Substitutions in a nanobody against arginine--tRNA ligase

The target was arginine--tRNA ligase from Candidatus Bathyarchaeota archaeon.

Target sequence: MLNVSPLKVVNFTWDRVLNFEANSGPYIQYAYARANSILRKYGSASLPPAKPELLNHPLERRLIIELSKFPEVFQEAADQYRVESLTQYASRLAEAFNLFYDHLPVLKAEGDLKASRLWLVEGVRKVLGNCLSLMGIPTLKRM

Starting nanobody, numbered sequentially along the chain: QVQLQESGGGLVQPGGSLRLSCAASGTTVGLYLMGWYRQAPGKERELVASITTDGSTYYAESVEGRFTISRDNVKNTLYLQMNSLKPEDTAMYYCRDWMSQSWGQGTQVTVSS

Predicted structure:
Amino acid sequence: MLNVSPLKVVNFTWDRVLNFEANSGPYIQYAYARANSILRKYGSASLPPAKPELLNHPLERRLIIELSKFPEVFQEAADQYRVESLTQYASRLAEAFNLFYDHLPVLKAEGDLKASRLWLVEGVRKVLGNCLSLMGIPTLKRM
Amino acid sequence: QVQLQESGGGLVQPGGSLRLSCAASGTTVGLYLMGWYRQAPGKERELVASITTDGSTYYAESVEGRFTISRDNVKNTLYLQMNSLKPEDTAMYYCRDWMSQSWGQGTQVTVSS
Repeated sequence: MLNVSPLKVVNFTWDRVLNFEANSGPYIQYAYARANSILRKYGSASLPPAKPELLNHPLERRLIIELSKFPEVFQEAADQYRVESLTQYASRLAEAFNLFYDHLPVLKAEGDLKASRLWLVEGVRKVLGNCLSLMGIPTLKRM
Repeated sequence: QVQLQESGGGLVQPGGSLRLSCAASGTTVGLYLMGWYRQAPGKERELVASITTDGSTYYAESVEGRFTISRDNVKNTLYLQMNSLKPEDTAMYYCRDWMSQSWGQGTQVTVSS
């Protein structure tokens, strides 16, 4: 049982919502810039073939699941003009990506695993870029 | 301005336990991906544990099964319970959210007999 007054709990929830809305755009933009930077550092115009069966880590699977949801989220946002749904999705995808990148090497991985992880990074870049465009938020490329 | 204040470090014998705390102000614990990081002498800073907005937890292989990350959204505090400590765990420990751009002072954990 919480050891706080009901009024304090209500104010905490309200502050949480306001902080989320104020920081969602920059959070998504940062993740997009990171994905783009990884692909620029790789340097090739095309990615080698992926072997999806190598992507067995729970964090890879989490990221794949979030990426797979984009078509449905896009359709729902377009049909209902609900920017908040798209923002919430983009934030979850950014989180999944940041978690993936923090725990698993991409550019330091080798062979087919590296190629497969780079395809995940490319997917993230494309989907977050589309989300930012639909939200009317400029994409930030590395300066 | 965002501030994350680490505490709870100290000197402990191998096999012992410590609980680290990270009190947040200017941000809300649980709003973004958060984590504990550590830097041992002469080594690069490394991720130790992460907790997502939905409460899922992830650990570096070297600490899995021994460390537990958790948070208290009402107290606005992130925790790291460290059990079965080894000399290899000796490091300065830092908490961070993904919106933070600077590192705090950290809290020193020293595992020595």

All structures and effects on binding were computed, not measured.

The first trial introduced p.Val29Asp and p.Met99Tyr into the binder. The Val29 backbone in CDR1 had hydrogen-bonded to target Arg16, and Met99 in CDR3 had rested against target Tyr27. The variant was predicted to bind far worse than the start. It had no reliable pose to explain why.

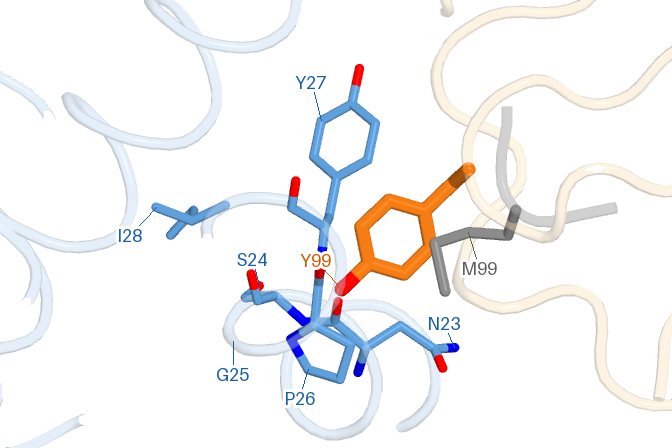
p.Met99Tyr on the earlier pose near target Asn23 and Tyr27, with the old side chain gray, the new one orange and target residues blue. In every panel, a dashed line is a polar contact in that particular model; a bond that most other predictions lack is treated as absent in the text.

Next came p.Tyr32Gly in CDR1, removing a ring that lay against target Asn23 and Tyr27 and hydrogen-bonded to the Asn23 backbone. This design was predicted to bind better and became the running best. Gly32 only grazed target Glu95, against which binder Leu33 now packed in place of Thr53. A small, flexible residue may have let the loop settle more favorably.

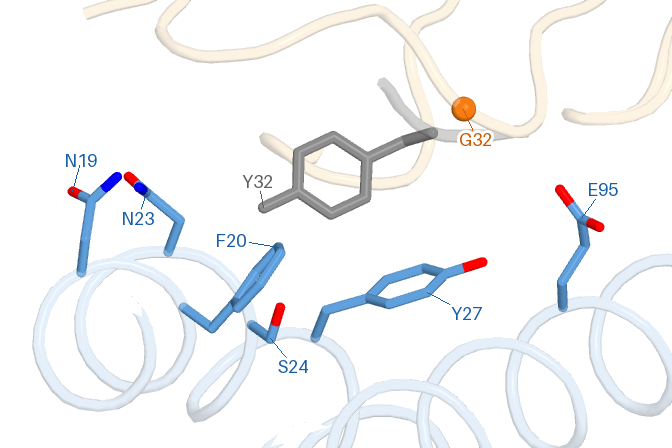
p.Tyr32Gly with target Asn23, Tyr27 and Glu95.

Trial 3 paired p.Thr52Ile in CDR2 with p.Gln101Glu in CDR3. Thr52 had contacted target Arg62 and Glu95, and Gln101 target Tyr30. By the score, the pair was far inferior to the running best. In a shifted pose, Ile52 met target Glu95 and Leu99, Glu101 had no stable partner, and binder Tyr37 lost its hydrogen bond to target Asp102. The new charge may have unsettled CDR3, although its effect was not isolated.

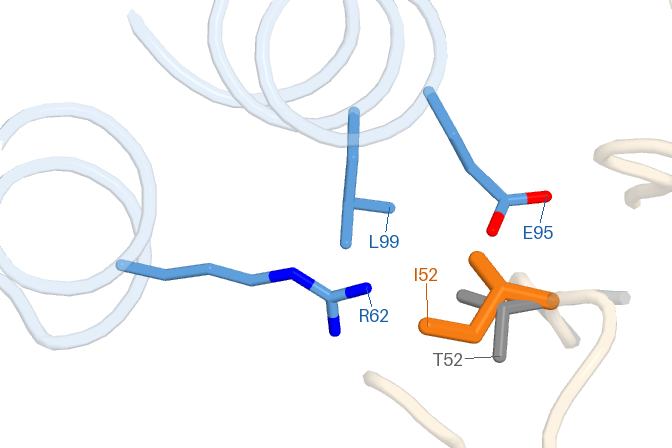
p.Thr52Ile with target Arg62, Glu95 and Leu99, the old binder overlaid on the new pose.

In trial 4, p.Leu33Ile altered a CDR1 residue nestled against target Glu95, Asn98 and Leu99. Predicted binding was far worse, and no dependable pose emerged. Since both side chains are hydrophobic and equal in size, branching next to the backbone probably suited this site poorly.

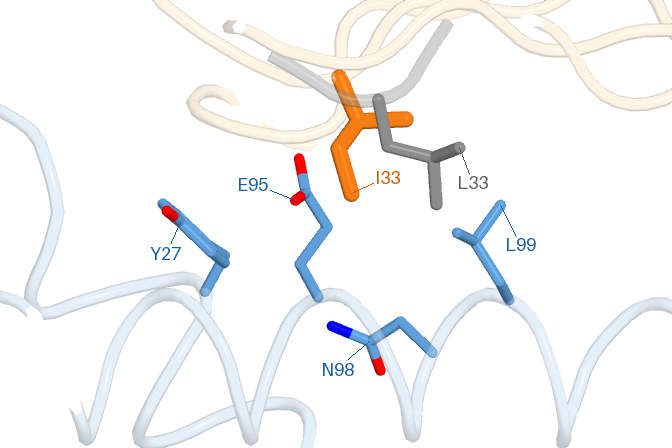
p.Leu33Ile with target Glu95, Asn98 and Leu99.

The CDR2 substitution p.Ser50Pro removed a hydrogen-bond partner of target His103. The result was far inferior by the score and could not be placed with confidence. Proline lacks the hydroxyl and may also have distorted the binder's strand.

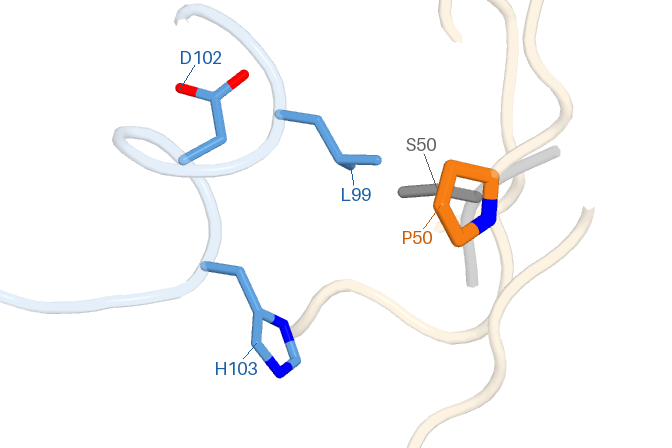
p.Ser50Pro with target Leu99, Asp102 and His103.

Trial 6 tested p.Thr53Tyr in CDR2, where threonine had hydrogen-bonded to target Glu95 through both backbone and side chain. This variant was predicted to bind far worse. Its pose was uncertain, but a bulky ring plausibly could not preserve such close polar contacts.

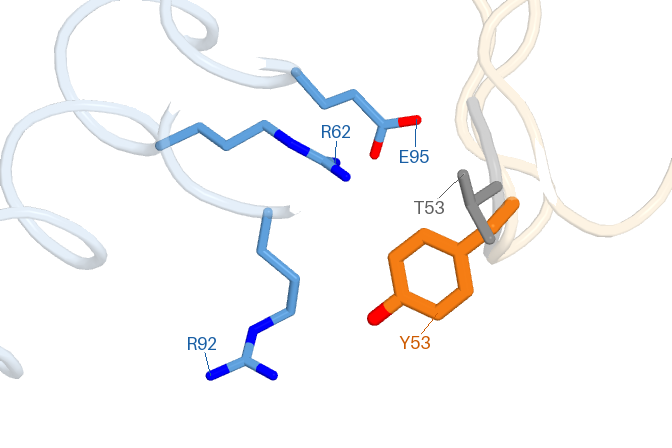
p.Thr53Tyr on the earlier pose, with target Arg62, Arg92 and Glu95.

Trial 7 combined p.Leu33Ile with p.Tyr58Asn. Leu33 had adjoined target Glu95, Asn98 and Leu99, while Tyr58 in CDR2 had covered target Leu59, Leu99 and His103 and hydrogen-bonded to Arg62. The combination proved far inferior by the score, with no trustworthy pose. Because p.Leu33Ile was damaging alone, the cost of losing the ring remained unknown.

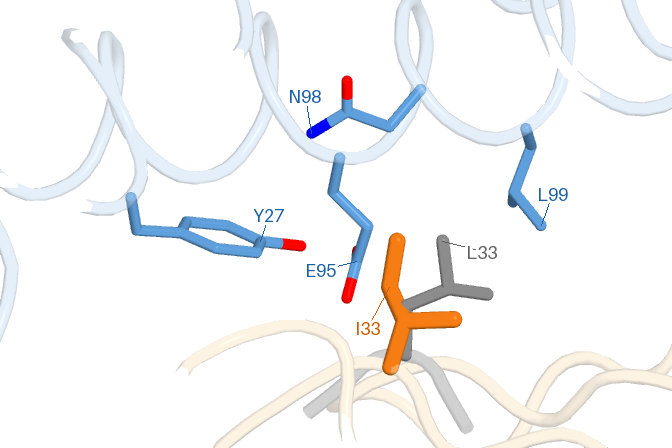
p.Leu33Ile with target Tyr27, Glu95, Asn98 and Leu99.

In trial 8, p.Thr53Ser changed the residue bonded to target Glu95, and p.Ser100Thr changed a CDR3 residue with no lasting target contact. The design was superior by the score, and both substitutions were carried forward. Ser53 kept the hydrogen bonds, suggesting that a small hydroxyl side chain sufficed, and Thr100 brushed target Asn23. Binder Thr28 and Leu31 gained contact with target Asn19, including a hydrogen bond from Thr28, while binder Leu33 stopped packing against target Glu95. Neither substitution could be credited alone.

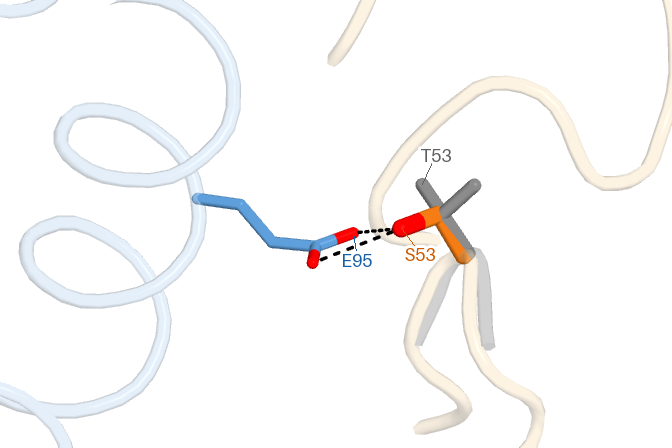
p.Thr53Ser with target Glu95, the old binder overlaid on the new pose.

Trial 9 brought p.Gly32Ile and p.Asp54Tyr. Gly32 had scarcely reached target Glu95, whereas Asp54 in CDR2 had formed a salt bridge with target Arg62. The variant was predicted to bind far worse than the running best. No credible pose was found, though crowding in CDR1 and loss of the charge pair were both possible causes.

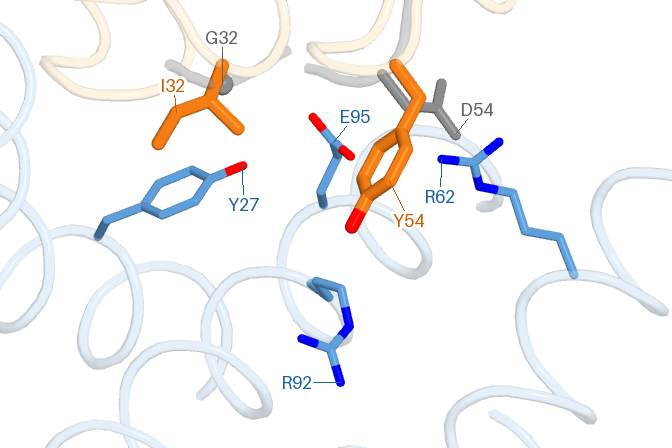
p.Gly32Ile and p.Asp54Tyr on the earlier pose, with target Tyr27, Arg62 and Glu95.

The next pair was p.Leu31Trp and p.Thr100Val. Leu31 in CDR1 had leaned on target Arg16, Asn19 and Phe20, and Thr100 had lightly touched target Asn23. By the score, this design was far inferior. Val100 kept that light contact, but Trp31 packed only against target Asn19 and Phe20, and binder Thr28 lost its hold on Asn19. The large indole may have displaced its neighbor in the loop.

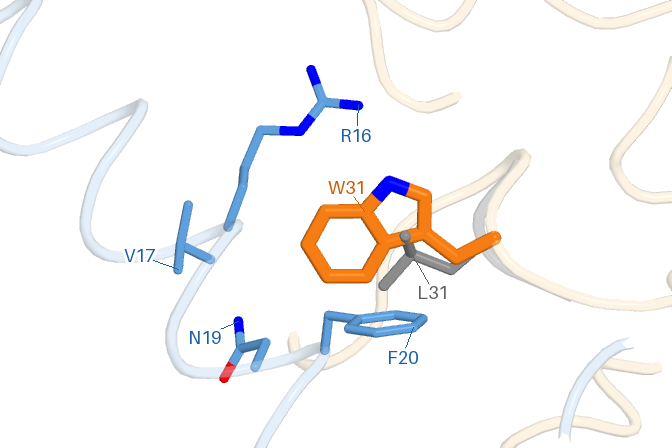
p.Leu31Trp with target Arg16, Asn19 and Phe20.

Trial 11 made p.Thr52His alone, at a residue resting on target Glu95. Binding was predicted to be far worse. His52 left Glu95 for target Arg62 and Leu99, and both it and binder Ser56 hydrogen-bonded to Arg62. Despite further gains in CDR1, binder Leu33 lost its packing against target Asn98, as did framework Tyr37 and Leu47 against target Asp102. The new bonds apparently did not repay the disturbed packing.

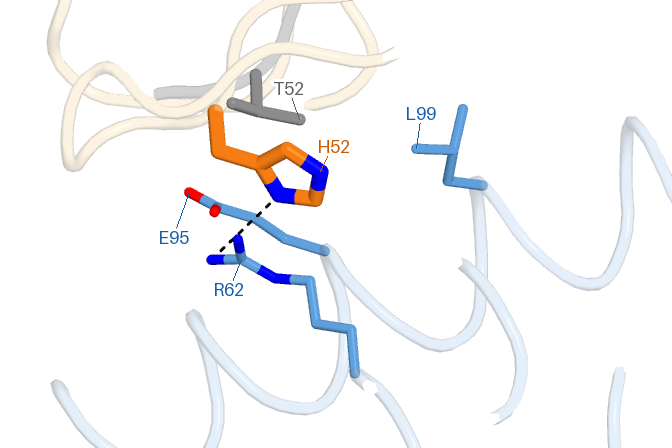
p.Thr52His with target Arg62, Glu95 and Leu99.

Trial 12 joined p.Leu33Gly to p.Ser53Asp. Both old residues had hydrogen-bonded to target Glu95, Leu33 through its backbone while also contacting target Asn98 and Leu99. The outcome was far inferior by the score, and the pose was unresolved. Glycine may have left a cavity, and aspartate may have repelled Glu95.

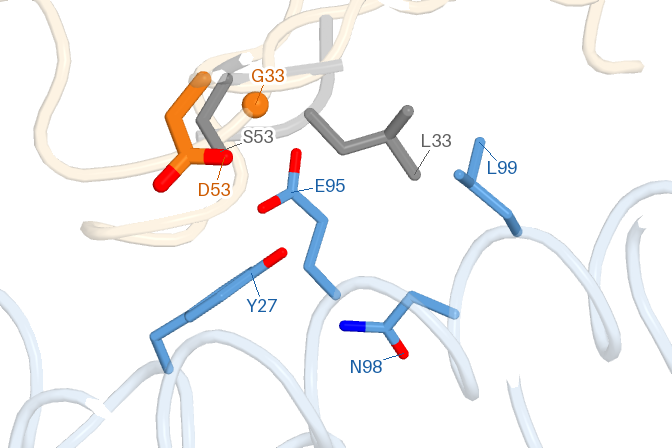
p.Leu33Gly and p.Ser53Asp with target Glu95, Asn98 and Leu99.

In trial 13, p.Gly30Asp replaced a CDR1 residue skimming target Arg16, and p.Gln101Val replaced one lying against target Tyr30. Together they were predicted to bind far worse. Without a reliable pose, the contacts offered no explanation.

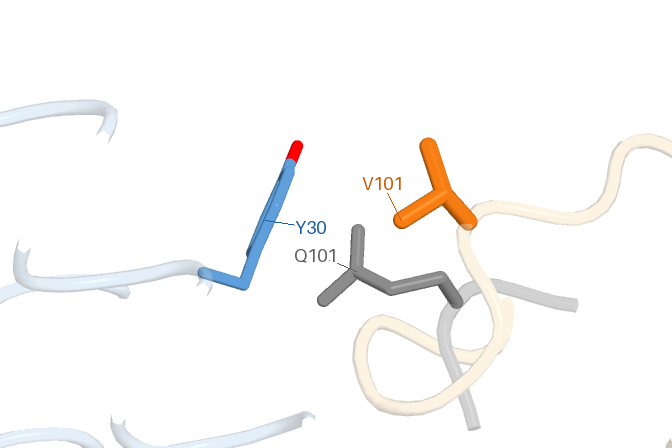
p.Gln101Val with target Tyr30.

Trial 14 combined p.Thr52Ile with p.Tyr58Phe. Thr52 had touched target Glu95, while Tyr58 had covered target Leu59 and Leu99 and hydrogen-bonded to Arg62. Predicted to bind better, this variant became the running best. Ile52 reached target Leu99 as well as Glu95, and Phe58 retained both leucine contacts without the hydrogen bond. Framework Asn73 lost contact with target Phe12. A more hydrophobic surface probably suited the target's leucines, although the substitutions were not separated. The result also cast suspicion on p.Gln101Glu in trial 3.

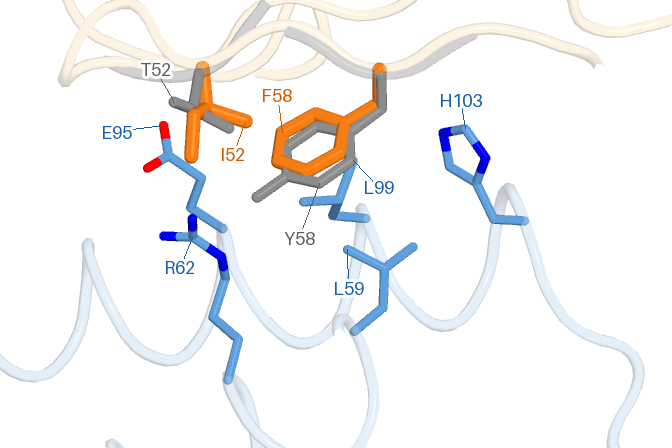
p.Thr52Ile and p.Tyr58Phe with target Leu59, Arg62, Glu95 and Leu99.

Trial 15 introduced p.Leu33Gln and p.Ser56Asp. Leu33 had engaged target Glu95, Asn98 and Leu99, and Ser56 in CDR2 had just reached target Arg62. The design was far inferior to the running best by the score. Asp56 formed a salt bridge with Arg62, but Gln33 made only glancing contacts, and binder Tyr37 lost packing against target Asp102. Losing the leucine's snug fit likely outweighed the salt bridge and other gains.

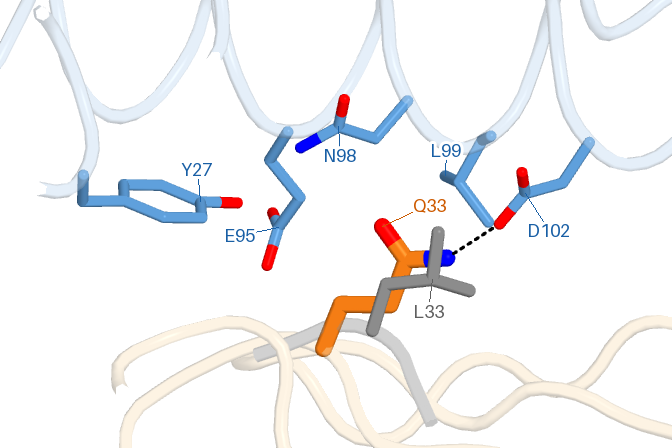
p.Leu33Gln with target Tyr27, Glu95, Asn98, Leu99 and Asp102.

In trial 16, the substitutions were p.Leu33Tyr and p.Ile52Leu. Both old residues had contacted target Glu95 and Leu99, with Leu33 also meeting target Asn98. The variant was predicted to bind worse. Tyr33 nevertheless kept those partners and added hydrogen bonds to target Tyr27 and Asp102, while Leu52 added packing against target Arg62. These richer contacts did not explain the decline.

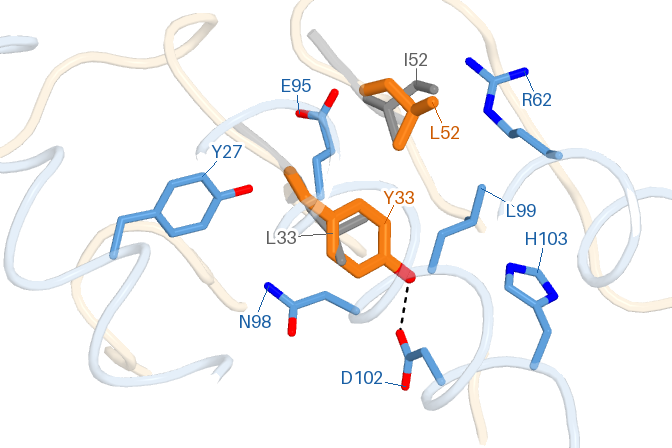
p.Leu33Tyr and p.Ile52Leu with target Tyr27, Arg62, Glu95, Leu99 and Asp102.

Trial 17 made the adjacent substitutions p.Gly32Thr and p.Leu33Val. Gly32 had grazed target Tyr27 and Glu95, and Leu33 had sat against target Asn98 and Leu99 with its backbone bonded to Glu95. By the score the pair was far inferior, and it yielded no convincing pose. Both new residues branch next to the backbone, which may have strained the loop.

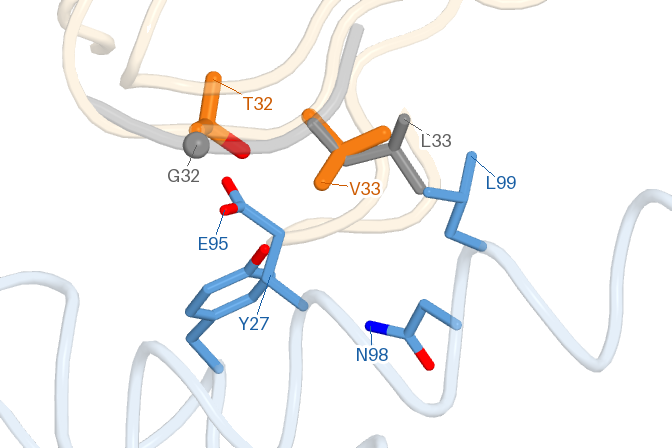
p.Gly32Thr and p.Leu33Val on the earlier pose, with target Tyr27, Glu95, Asn98 and Leu99.

The best design overall came from trial 14 and was predicted to bind far better than the start. It carried p.Tyr32Gly, p.Thr52Ile, p.Thr53Ser, p.Tyr58Phe and p.Ser100Thr, and its interface was modelled with confidence.

Final sequence: QVQLQESGGGLVQPGGSLRLSCAASGTTVGLGLMGWYRQAPGKERELVASIISDGSTFYAESVEGRFTISRDNVKNTLYLQMNSLKPEDTAMYYCRDWMTQSWGQGTQVTVSS

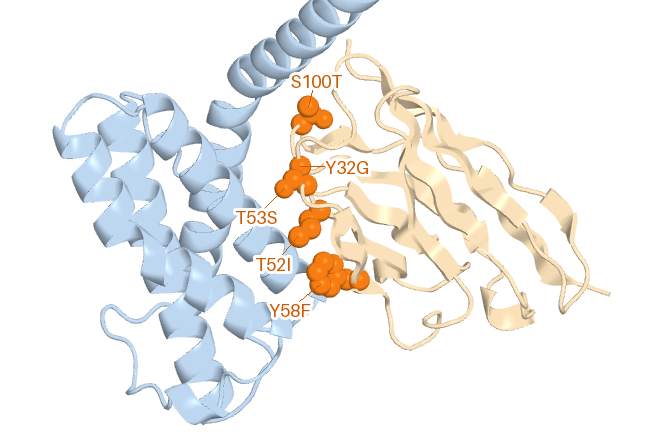
The final complex, with the target pale blue, the binder pale orange and side chains differing from the start as orange spheres.

The predictions favored a close hydrophobic fit around Leu99 on the target's helical surface, supplied by binder Leu33, Ile52 and Phe58. Polar partners surrounded it: small hydroxyl residues at binder positions 50 and 53 for target His103 and Glu95, an acid at 54 for target Arg62, and framework Tyr37 for target Asp102, against which binder Leu47 and Trp98 also packed. Farther out, binder Thr28 and Leu31 held the region around target Asn19, binder Met99 covered target Asn23 and Tyr27, and neutral binder Gln101 met target Tyr30 and Arg34.

Within the binder, the predictions favored glycine at 32 and leucine at 33, where every design with a replacement fared worse. They disfavored proline at 50, histidine at 52 and tyrosine at 53 and, less certainly because the substitutions were paired, added bulk at 31 and replacement of Asp54 or Gln101. Preserving the central packing appeared to matter more than adding hydrogen bonds or salt bridges.